Design review of a nanobody against a Bacillaceae thioesterase

Target sequence: METIFTLQTQKEDIDSLGHVNNCRYVKFLEDARVNWYEKCGLSLNDFQEMDIGTVVLKMEVLYLKEATLGDHLKVITRPEFLGNTSFVFKQDIYNQFDEHITDAKVTMVMFDTLLRKSIKVIDQFAQYFK

Starting nanobody sequence: QVQLQESGGGLVQAGGSLRLSCAASGTIADYKYAGWYRQAPGKEREFVATILRSGKAFYADSVKGRFTISRDNAKNTVYLQMNSLKPEDTAVYYCAVSDGVSLDDAYWGQGTQVTVSS

Predicted starting complex, target first:
């Protein structure tokens, strides 16, 4: 399942050089993953009821092109690889001109919040990794 | 501790309906998850549907809109209503309950055969 998350850059995203701060791209990627989970049917309340969460194990980010104030960004999130307790997203950010501005691979771990240990990826996510 | 017994399987023509039942010897409300899985010959067991204590249900995309999971806490039973059945739904259907997402700690029923003829 591939999802598209859209946003427009705001003043708080912009550094003193007039460009989107590198940390803000990481937040855009995170917001897009939250959107991907919601498209699987899982809200924050569902994560809490199930006593589960996700944590980032590894993030590989290529900053290919800068974004500036007022840009309309698309974050494309798609499943790439399924491990036992881990899963990998391929995430890409494009601007309003369809230019590739960010290339990322994000490794997530499924986590039991009560026992504080990794667990098998839930079926609601795993079904989309082929 | 808990024992699960599936019933309601059988032979049905494509487009037909079946209702599976999973009776538990213990209280199913004590588990975070109750669900249905299926295994076709020569294939791995696959997720069909899960229901949380709250009644929130999740479905495999292959069955969305056709299957409905529910439970009756008074009868200590989980149900799977299967409508618009297709030959590819042919499998052994297993009921499971668990406190974790890991199936290694799940309690499983013995399974009930569902066969959908064309």
């Amino acid at each position: 399942m591939e999802t598209i998350f859209t946003l427009q850059t705001q003043k708080e995203d912009i550094d003193s050089l007039g460009h989107v701060n590198n940390c803000r791209y990481v937040k855009f990627l995170e917001d897009a993953r939250v959107n991907w989970y919601e498209k699987c049917g899982l809200s924050l309340n569902d994560f809490q009821e199930m006593d589960i969460g996700t944590v980032v194990l590894k993030m590989e980010v290529l900053y290919l092109k800068e974004a500036t104030l007022g840009d309309h960004l698309k974050v494309i999130t798609r499943p790439e690889f399924l491990g036992n307790t881990s899963f990998v997203f391929k995430q890409d950010i494009y601007n309003q001109f369809d230019e590739h501005i960010t290339d990322a691979k994000v490794t997530m771990v499924m986590f039991d919040t009560l026992l504080r240990k990794s667990i098998k990826v839930i079926d609601q996510f795993a079904q989309y990794f082929k | 501790q808990v024992q699960l017994q599936e019933s309601g399987g059988g032979l049905v023509q494509a487009g037909g309906s079946l209702r599976l039942s999973c009776a538990a010897s213990g209280t199913i409300a004590d588990y975070k998850y109750a669900g249905w899985y299926r295994q076709a010959p020569g294939k791995e067991r696959e997720f069909v549907a899960t229901i949380l204590r709250s009644g929130k249900a999740f479905y495999a995309d292959s069955v969305k809109g056709r299957f409905t999971i529910s439970r009756d806490n008074a009868k200590n039973t989980v149900y799977l209503q299967m409508n618009s059945l297709k030959p590819e739904d042919t499998a052994v259907y297993y009921c499971a309950v668990s406190d974790g997402v890991s199936l290694d700690d799940a309690y499983w029923g013995q399974g009930t055969q569902v066969t959908v003829s064309s």

The target was a thioesterase from Bacillaceae, or possibly one domain of it. The site joined two partly helical stretches, Gly41 to Ile52 and Ile119 to Tyr128, where acidic residues (Asp46, Glu49, Asp51, Asp123) mixed with hydrophobic ones (Leu42, Met50, Ile52, Ile119, Ile122). All structures were computed, and every statement about binding is a prediction from a modelled interface, not a measurement. Residues are numbered sequentially along each chain, not by an antibody scheme.

In the starting nanobody, Lys32 of CDR1 formed a salt bridge with target Asp51, and its neighbour Tyr33 lay against target Met50. CDR2 covered much of the first stretch, while Val101 of CDR3 met target Ile119 and Ile122. Framework residues Tyr37 and Phe47 touched target Asp123, and framework Asp61 hydrogen-bonded to target Gln127 and Tyr128.

The first trial put arginine in place of Lys56 in CDR2 and proline in place of Val101 in CDR3. Predicted affinity rose, and this became the working design. Arg56 kept the lysine's salt bridge to target Asp46 and its hydrogen bond to the backbone of target Gly41. Pro101 kept the valine's contacts and added target Ile52. Elsewhere, binder Phe58 reached target Met50 and binder Ser102 and Asp104 met target Lys120, though binder Ser54 lost a backbone hydrogen bond to target Glu49. Proline may have stiffened CDR3 in a useful shape, but the two substitutions were not tested apart.

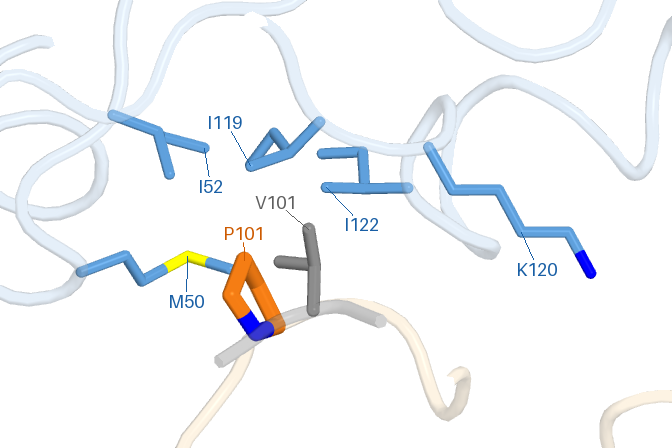
Proline in place of binder Val101 near target Ile52, Ile119 and Ile122, with the old side chain gray, the new one orange and target residues blue. Here and below, any dashes link polar atoms that lie close in one sampled model; the description keeps to bonds found in a majority of the models.

The second trial tried asparagine in place of Leu52 and serine in place of Phe58 in CDR2, with tyrosine in place of Leu103 in CDR3. It ranked far lower, and the nanobody could not be placed reliably. Leu52 had rested on target Glu49 and Met50, and Phe58 on target Leu42, Asp46, Met50 and Gln124, while Leu103 had no lasting contact. Smaller polar side chains in CDR2 probably left that partly hydrophobic surface uncovered.

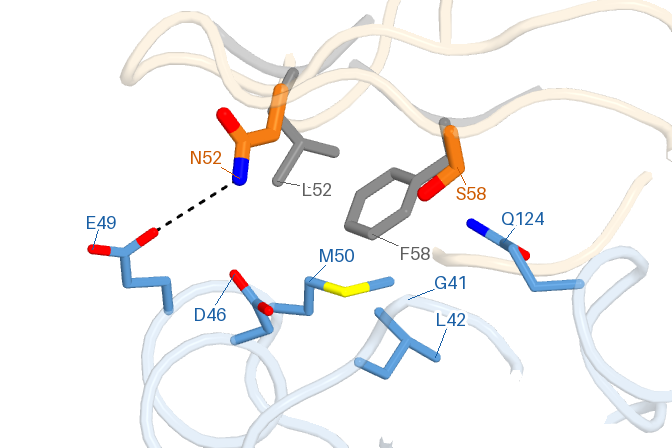
Serine in place of binder Phe58 and asparagine in place of binder Leu52, near target Leu42, Glu49 and Met50.

With alanine in place of binder Ser54 and leucine in place of binder Pro101, the third trial was predicted to bind far more weakly. No dependable complex emerged. Alanine lacks the hydroxyl with which serine had bonded to target Glu49, and leucine may have fitted less well than the compact proline against target Ile52, Ile119 and Ile122.

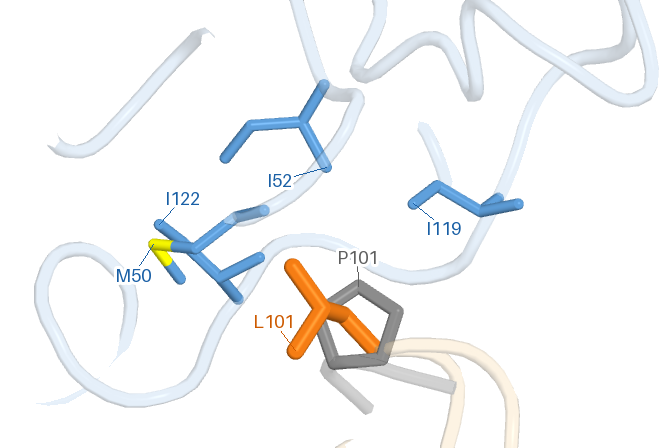
Leucine in place of binder Pro101, with target Met50, Ile52, Ile119 and Ile122.

The fourth trial combined histidine in place of binder Phe58 with glutamate in place of binder Asp104, and the modelled interaction got weaker. His58 still touched target Gln124 and gained a hydrogen bond to the backbone of target Gly41, but left target Leu42, Asp46 and Met50. Glu104 added a hydrogen bond to the backbone of target Lys120. The new bonds apparently did not repay the lost phenyl packing.

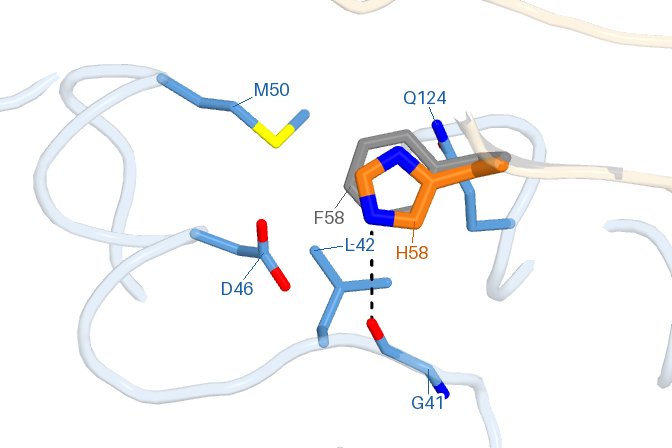
Histidine in place of binder Phe58, among target Gly41, Leu42, Asp46, Met50 and Gln124.

The fifth trial put aspartate in place of Arg53 in CDR2 and alanine in place of Ser102 in CDR3. It ranked higher, and both were carried forward. Ala102 kept the serine's contact with target Lys120 and added target Ile122, a suitable neighbour for a methyl group. Binder Lys32 gained a hydrogen bond to the backbone of target Glu49. However, binder Leu52, Pro101 and Asp104 drew away from target Met50, Ile122 and Lys120, respectively. Asp53 also brought a like charge near target Glu49, where arginine had made no steady contact, so the contacts explained the gain only in part.

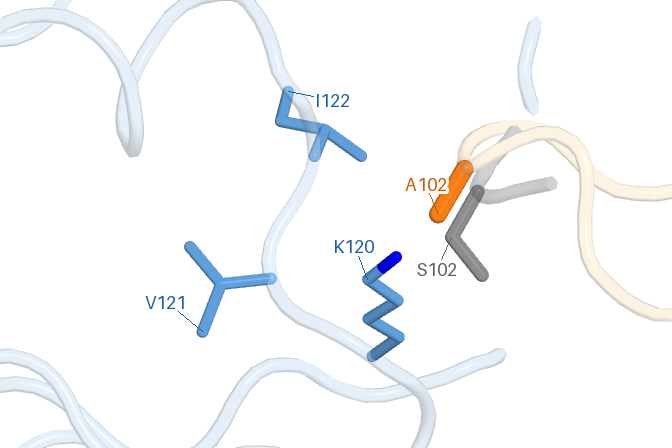
Alanine in place of binder Ser102, beside target Lys120, Val121 and Ile122.

Tyrosine in place of binder Lys32 and tryptophan in place of binder Phe58 made up the sixth trial. Predicted affinity fell sharply, and the binding position became uncertain. The larger indole may have crowded the phenyl ring's place among target Leu42, Met50 and Gln124, although losing the lysine that bonded to target Glu49 could also have mattered.

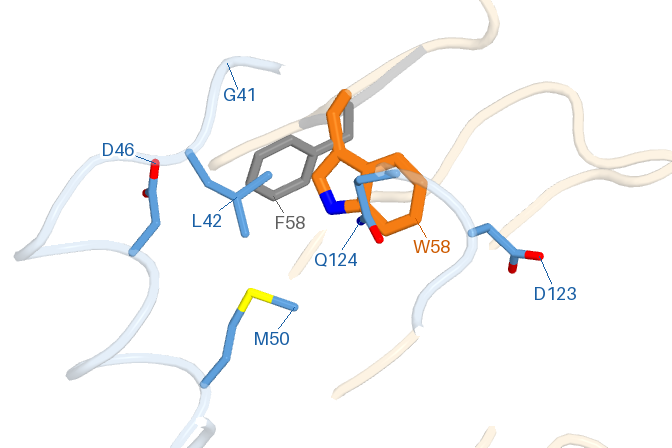
Tryptophan in place of binder Phe58, overlaid on the earlier design's pose near target Leu42, Met50 and Gln124.

The seventh trial used tyrosine in place of both Phe58 and Ala102 of the binder. It ranked far lower and gave no trustworthy pose. An added hydroxyl might have been hard to accommodate beside target Leu42 and Met50, and a whole ring might not have fitted where alanine met target Lys120 and Ile122.

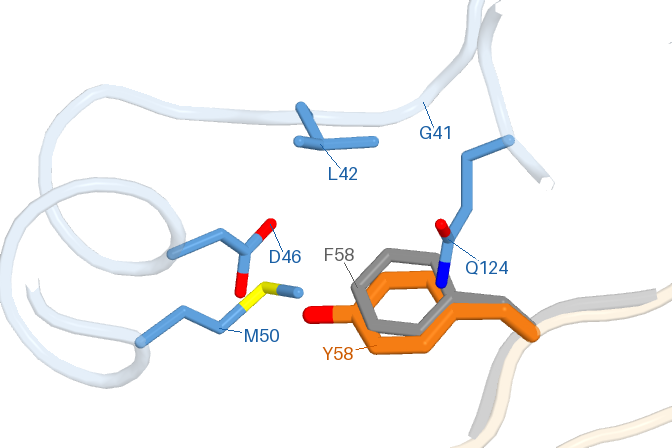
Tyrosine in place of binder Phe58, overlaid on the earlier design's pose near target Leu42, Asp46 and Met50.

In the eighth trial, lysine returned in place of binder Arg56, with aspartate in place of binder Ala102. The modelled interaction weakened. Lys56 held the salt bridge to target Asp46 but lacked the bond to target Gly41. Asp102 left target Lys120 and Ile122 for target Ile119 and a salt bridge with target Lys117. That new charge pair seemingly did not make up for the contacts given up.

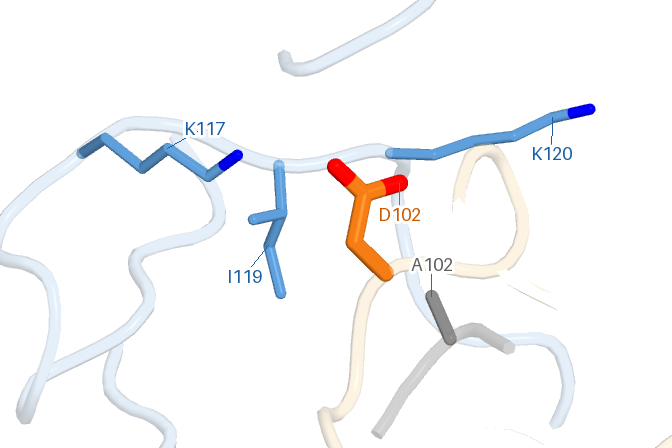
Aspartate in place of binder Ala102 near target Lys117, Ile119 and Lys120, with the old binder overlaid on the new pose.

The ninth trial placed methionine in place of binder Phe58 and alanine in place of binder Pro101. Predicted affinity dropped steeply, with no reliable arrangement of the chains. Both replacements were nonpolar, so shape probably mattered: methionine lacks the flat ring that had lain against target Leu42 and Met50, and alanine offers less surface and rigidity than the proline that had met target Ile52 and Ile119.

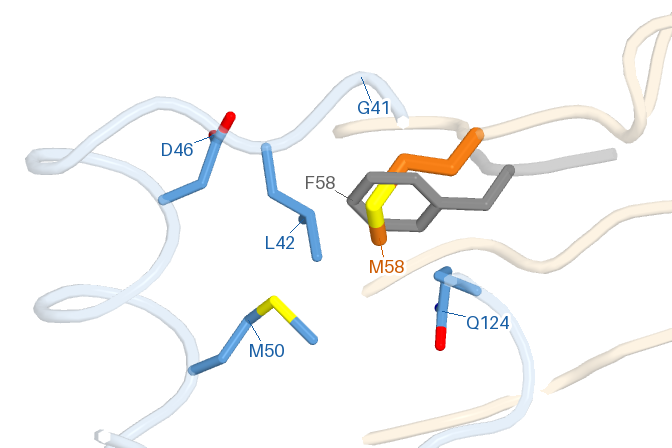
Methionine in place of binder Phe58, with target Leu42, Asp46, Met50 and Gln124.

The tenth trial, valine in place of Leu52 and arginine in place of Ser54 in CDR2, ranked lower. Leucine had packed against target Glu49 and serine had hydrogen-bonded to it, but neither replacement kept a consistent contact. Binder Asp53 no longer sat near that glutamate either, which suggested that this part of the loop had lifted away.

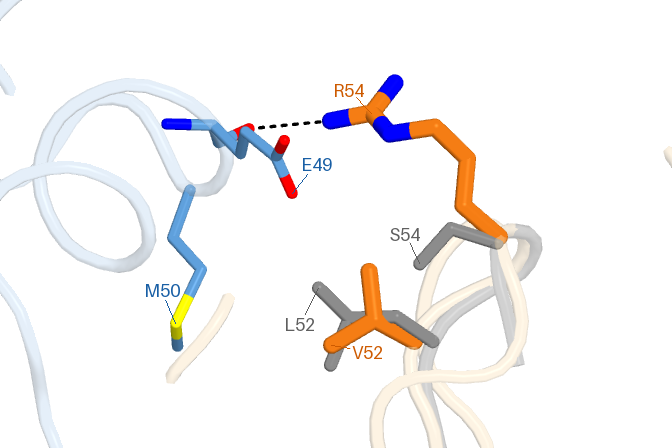
Valine in place of binder Leu52 and arginine in place of binder Ser54, near target Glu49 and Met50.

The eleventh trial changed CDR3, with arginine in place of Asp99, phenylalanine in place of Leu103 and glutamate in place of Asp104. The variant was predicted to bind more tightly and became the working design. Asp104 had only grazed target Lys120, whereas the longer glutamate packed against it and bonded to its backbone. Binder positions 99 and 103 had no stable contact before or after, and binder Pro101 and Ala102 lost target Ile119 and Ile122, respectively. Glu104 offered the most visible explanation, but Arg99 may also have suited the acidic site from a distance, and no substitution was isolated.

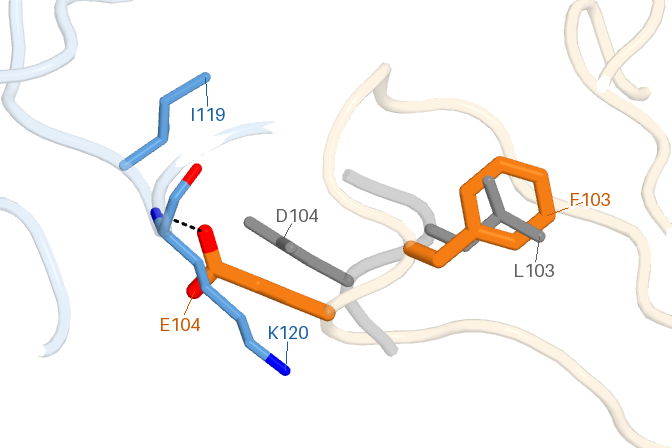
Glutamate in place of binder Asp104 and phenylalanine in place of binder Leu103, near target Ile119 and Lys120.

Proline in place of binder Ser54 and aspartate in place of binder Arg56 followed in the twelfth trial, and predicted affinity fell. Pro54 lost the hydrogen bond to target Glu49, and binder Lys32 and Leu52 stopped packing against that residue. Asp56 gave up the bond to target Gly41 and set a negative charge beside target Asp46, probably turning an attraction into a repulsion.

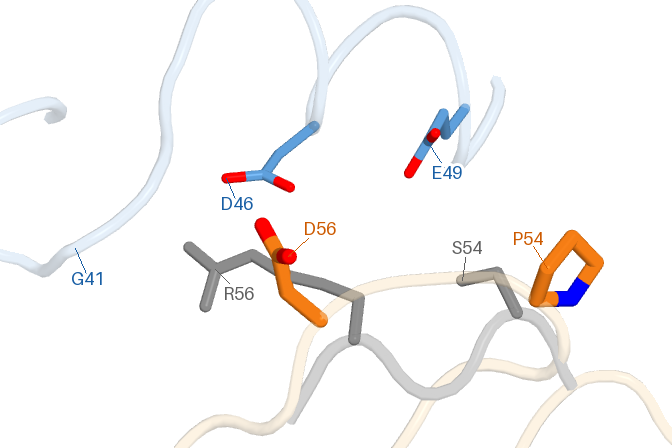
Aspartate in place of binder Arg56 and proline in place of binder Ser54, with target Gly41, Asp46 and Glu49.

The thirteenth trial put threonine in place of both Tyr33 in CDR1 and Ala102 in CDR3. It ranked lower. Tyrosine had both covered target Met50 and bonded to its backbone, and the shorter Thr33 did neither. Thr102 traded target Lys120 for target Ile122. Binder Leu52 and Pro101 picked up target Met50, and binder Thr50 bonded to target Gln124, apparently without making good the losses.

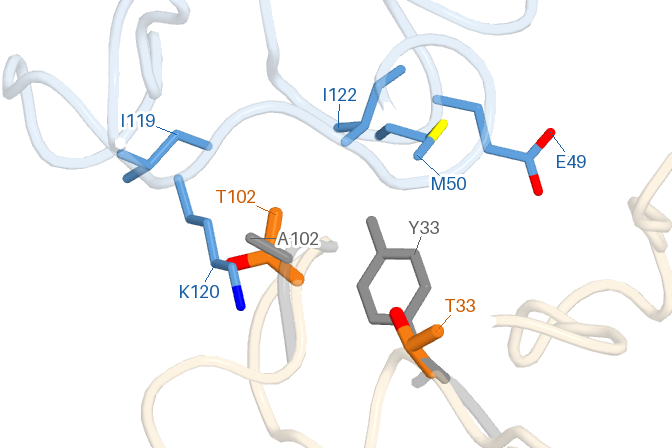
Threonine in place of binder Ala102 and Tyr33, near target Met50, Lys120 and Ile122.

The fourteenth trial gave the binder arginine in place of Ser54, lysine in place of Phe58 and isoleucine in place of Pro101. The modelled interaction became far weaker, and its geometry was unresolved. A charged chain replacing the ring beside target Leu42 and Met50 was a plausible cause, though the serine's bond to target Glu49 and the proline's fit against target Ile52 were also at stake.

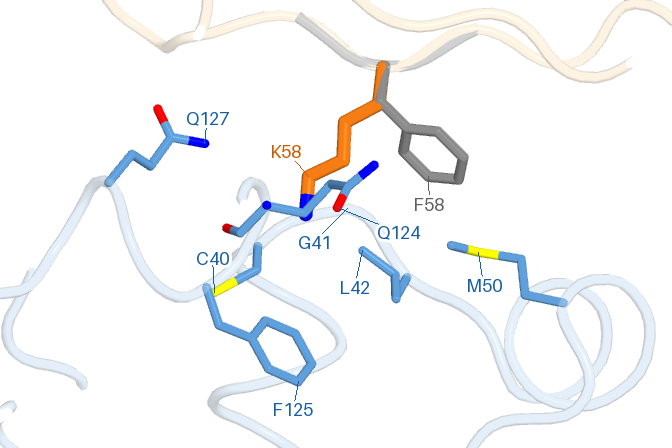
Lysine in place of binder Phe58, overlaid on the earlier design's pose near target Leu42, Met50 and Gln124.

The fifteenth trial paired arginine in place of Ser54 with glutamate in place of Tyr59, both in CDR2. Predicted affinity stayed about level, and the working design was kept. Arg54 only brushed target Glu49, and Glu59 lost the tyrosine's faint contact with target Gln127. Unless the effects cancelled, the serine's hydrogen bond was dispensable, which pointed to the loss of binder Leu52 as the likelier problem in the tenth trial.

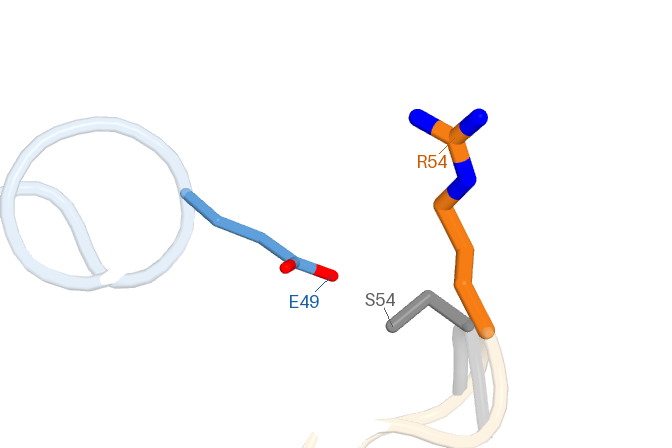
Arginine in place of binder Ser54, beside target Glu49.

With asparagine in place of Tyr33 in CDR1 and serine in place of Thr50 in CDR2, the sixteenth trial was predicted to bind more weakly. Ser50 turned a marginal contact with target Gln124 into a hydrogen bond, but Asn33 lost target Met50. Binder Lys32, Leu52 and Pro101 gained contact with that methionine, while binder Phe47 left target Gln127 and binder Glu104 lost its bond to target Lys120. Again, other residues seemed unable to stand in for the tyrosine.

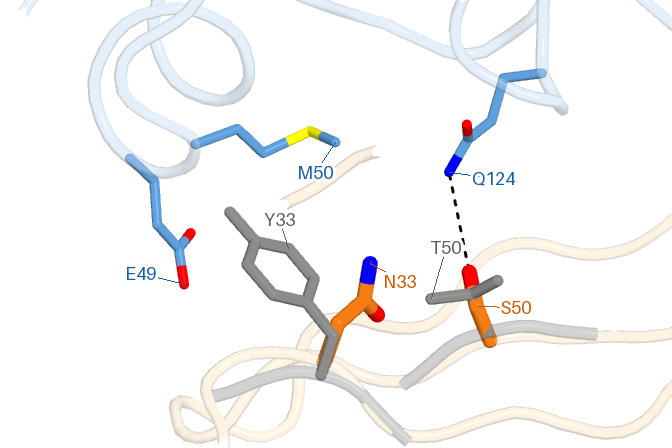
Asparagine in place of binder Tyr33 and serine in place of binder Thr50, with target Glu49, Met50 and Gln124.

The seventeenth trial put serine in place of Thr50, glutamine in place of Arg56 and asparagine in place of Tyr59, all in CDR2. It ranked far lower. Ser50 again bonded to target Gln124, and Asn59, like the tyrosine, scarcely reached target Gln127. Neutral Gln56 lost both the salt bridge to target Asp46 and the bond to target Gly41, and binder Lys32 and Phe47 lost packing against target Glu49 and Gln127, respectively. These losses probably contributed, but the contacts did not explain why the drop exceeded that of the trial with aspartate at binder position 56.

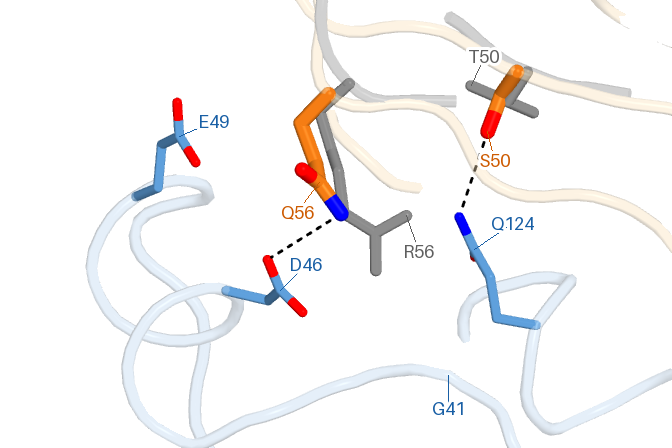
Glutamine in place of binder Arg56 and serine in place of binder Thr50, with target Gly41, Asp46, Glu49 and Gln124.

The best design overall came from the eleventh trial and ranked far higher than the start, with a confidently predicted interface. It carried Arg56 and Pro101 from the first trial, Asp53 and Ala102 from the fifth, and Arg99, Phe103 and Glu104 from the eleventh.

Final nanobody sequence: QVQLQESGGGLVQAGGSLRLSCAASGTIADYKYAGWYRQAPGKEREFVATILDSGRAFYADSVKGRFTISRDNAKNTVYLQMNSLKPEDTAVYYCAVSRGPAFEDAYWGQGTQVTVSS

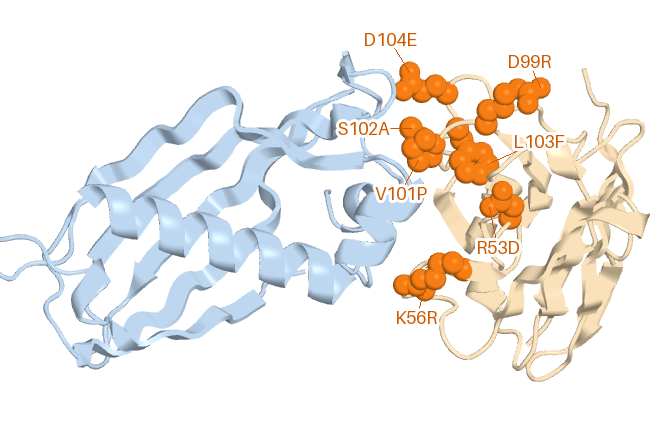
The whole final complex, with the target pale blue, the binder pale orange and side chains that differ from the start shown as orange spheres.

The predictions favored a binder with phenylalanine at 58 against target Leu42, Asp46, Met50 and Gln124. Every trial that replaced it ranked lower, whether the replacement was small, flexible, charged or another aromatic, although each also changed something else. They likewise favored tyrosine at binder 33 to reach target Met50, leucine at binder 52 against target Glu49, and a positive side chain at binder 56, arginine in the best design, facing target Asp46 and Gly41. Framework Tyr37, Phe47 and Asp61 held target Asp123, Gln127 and Tyr128 but were never varied.

In CDR3, the favored combination was proline at 101 against target Ile52, a small alanine at 102, and glutamate at 104 reaching the backbone of target Lys120. Binder positions 54 and 59 looked more tolerant. The predictions argued against giving the binder short polar residues at 33, neutral or acidic ones at 56, or larger ones at 102, and against trading established packing for an extra hydrogen bond or salt bridge.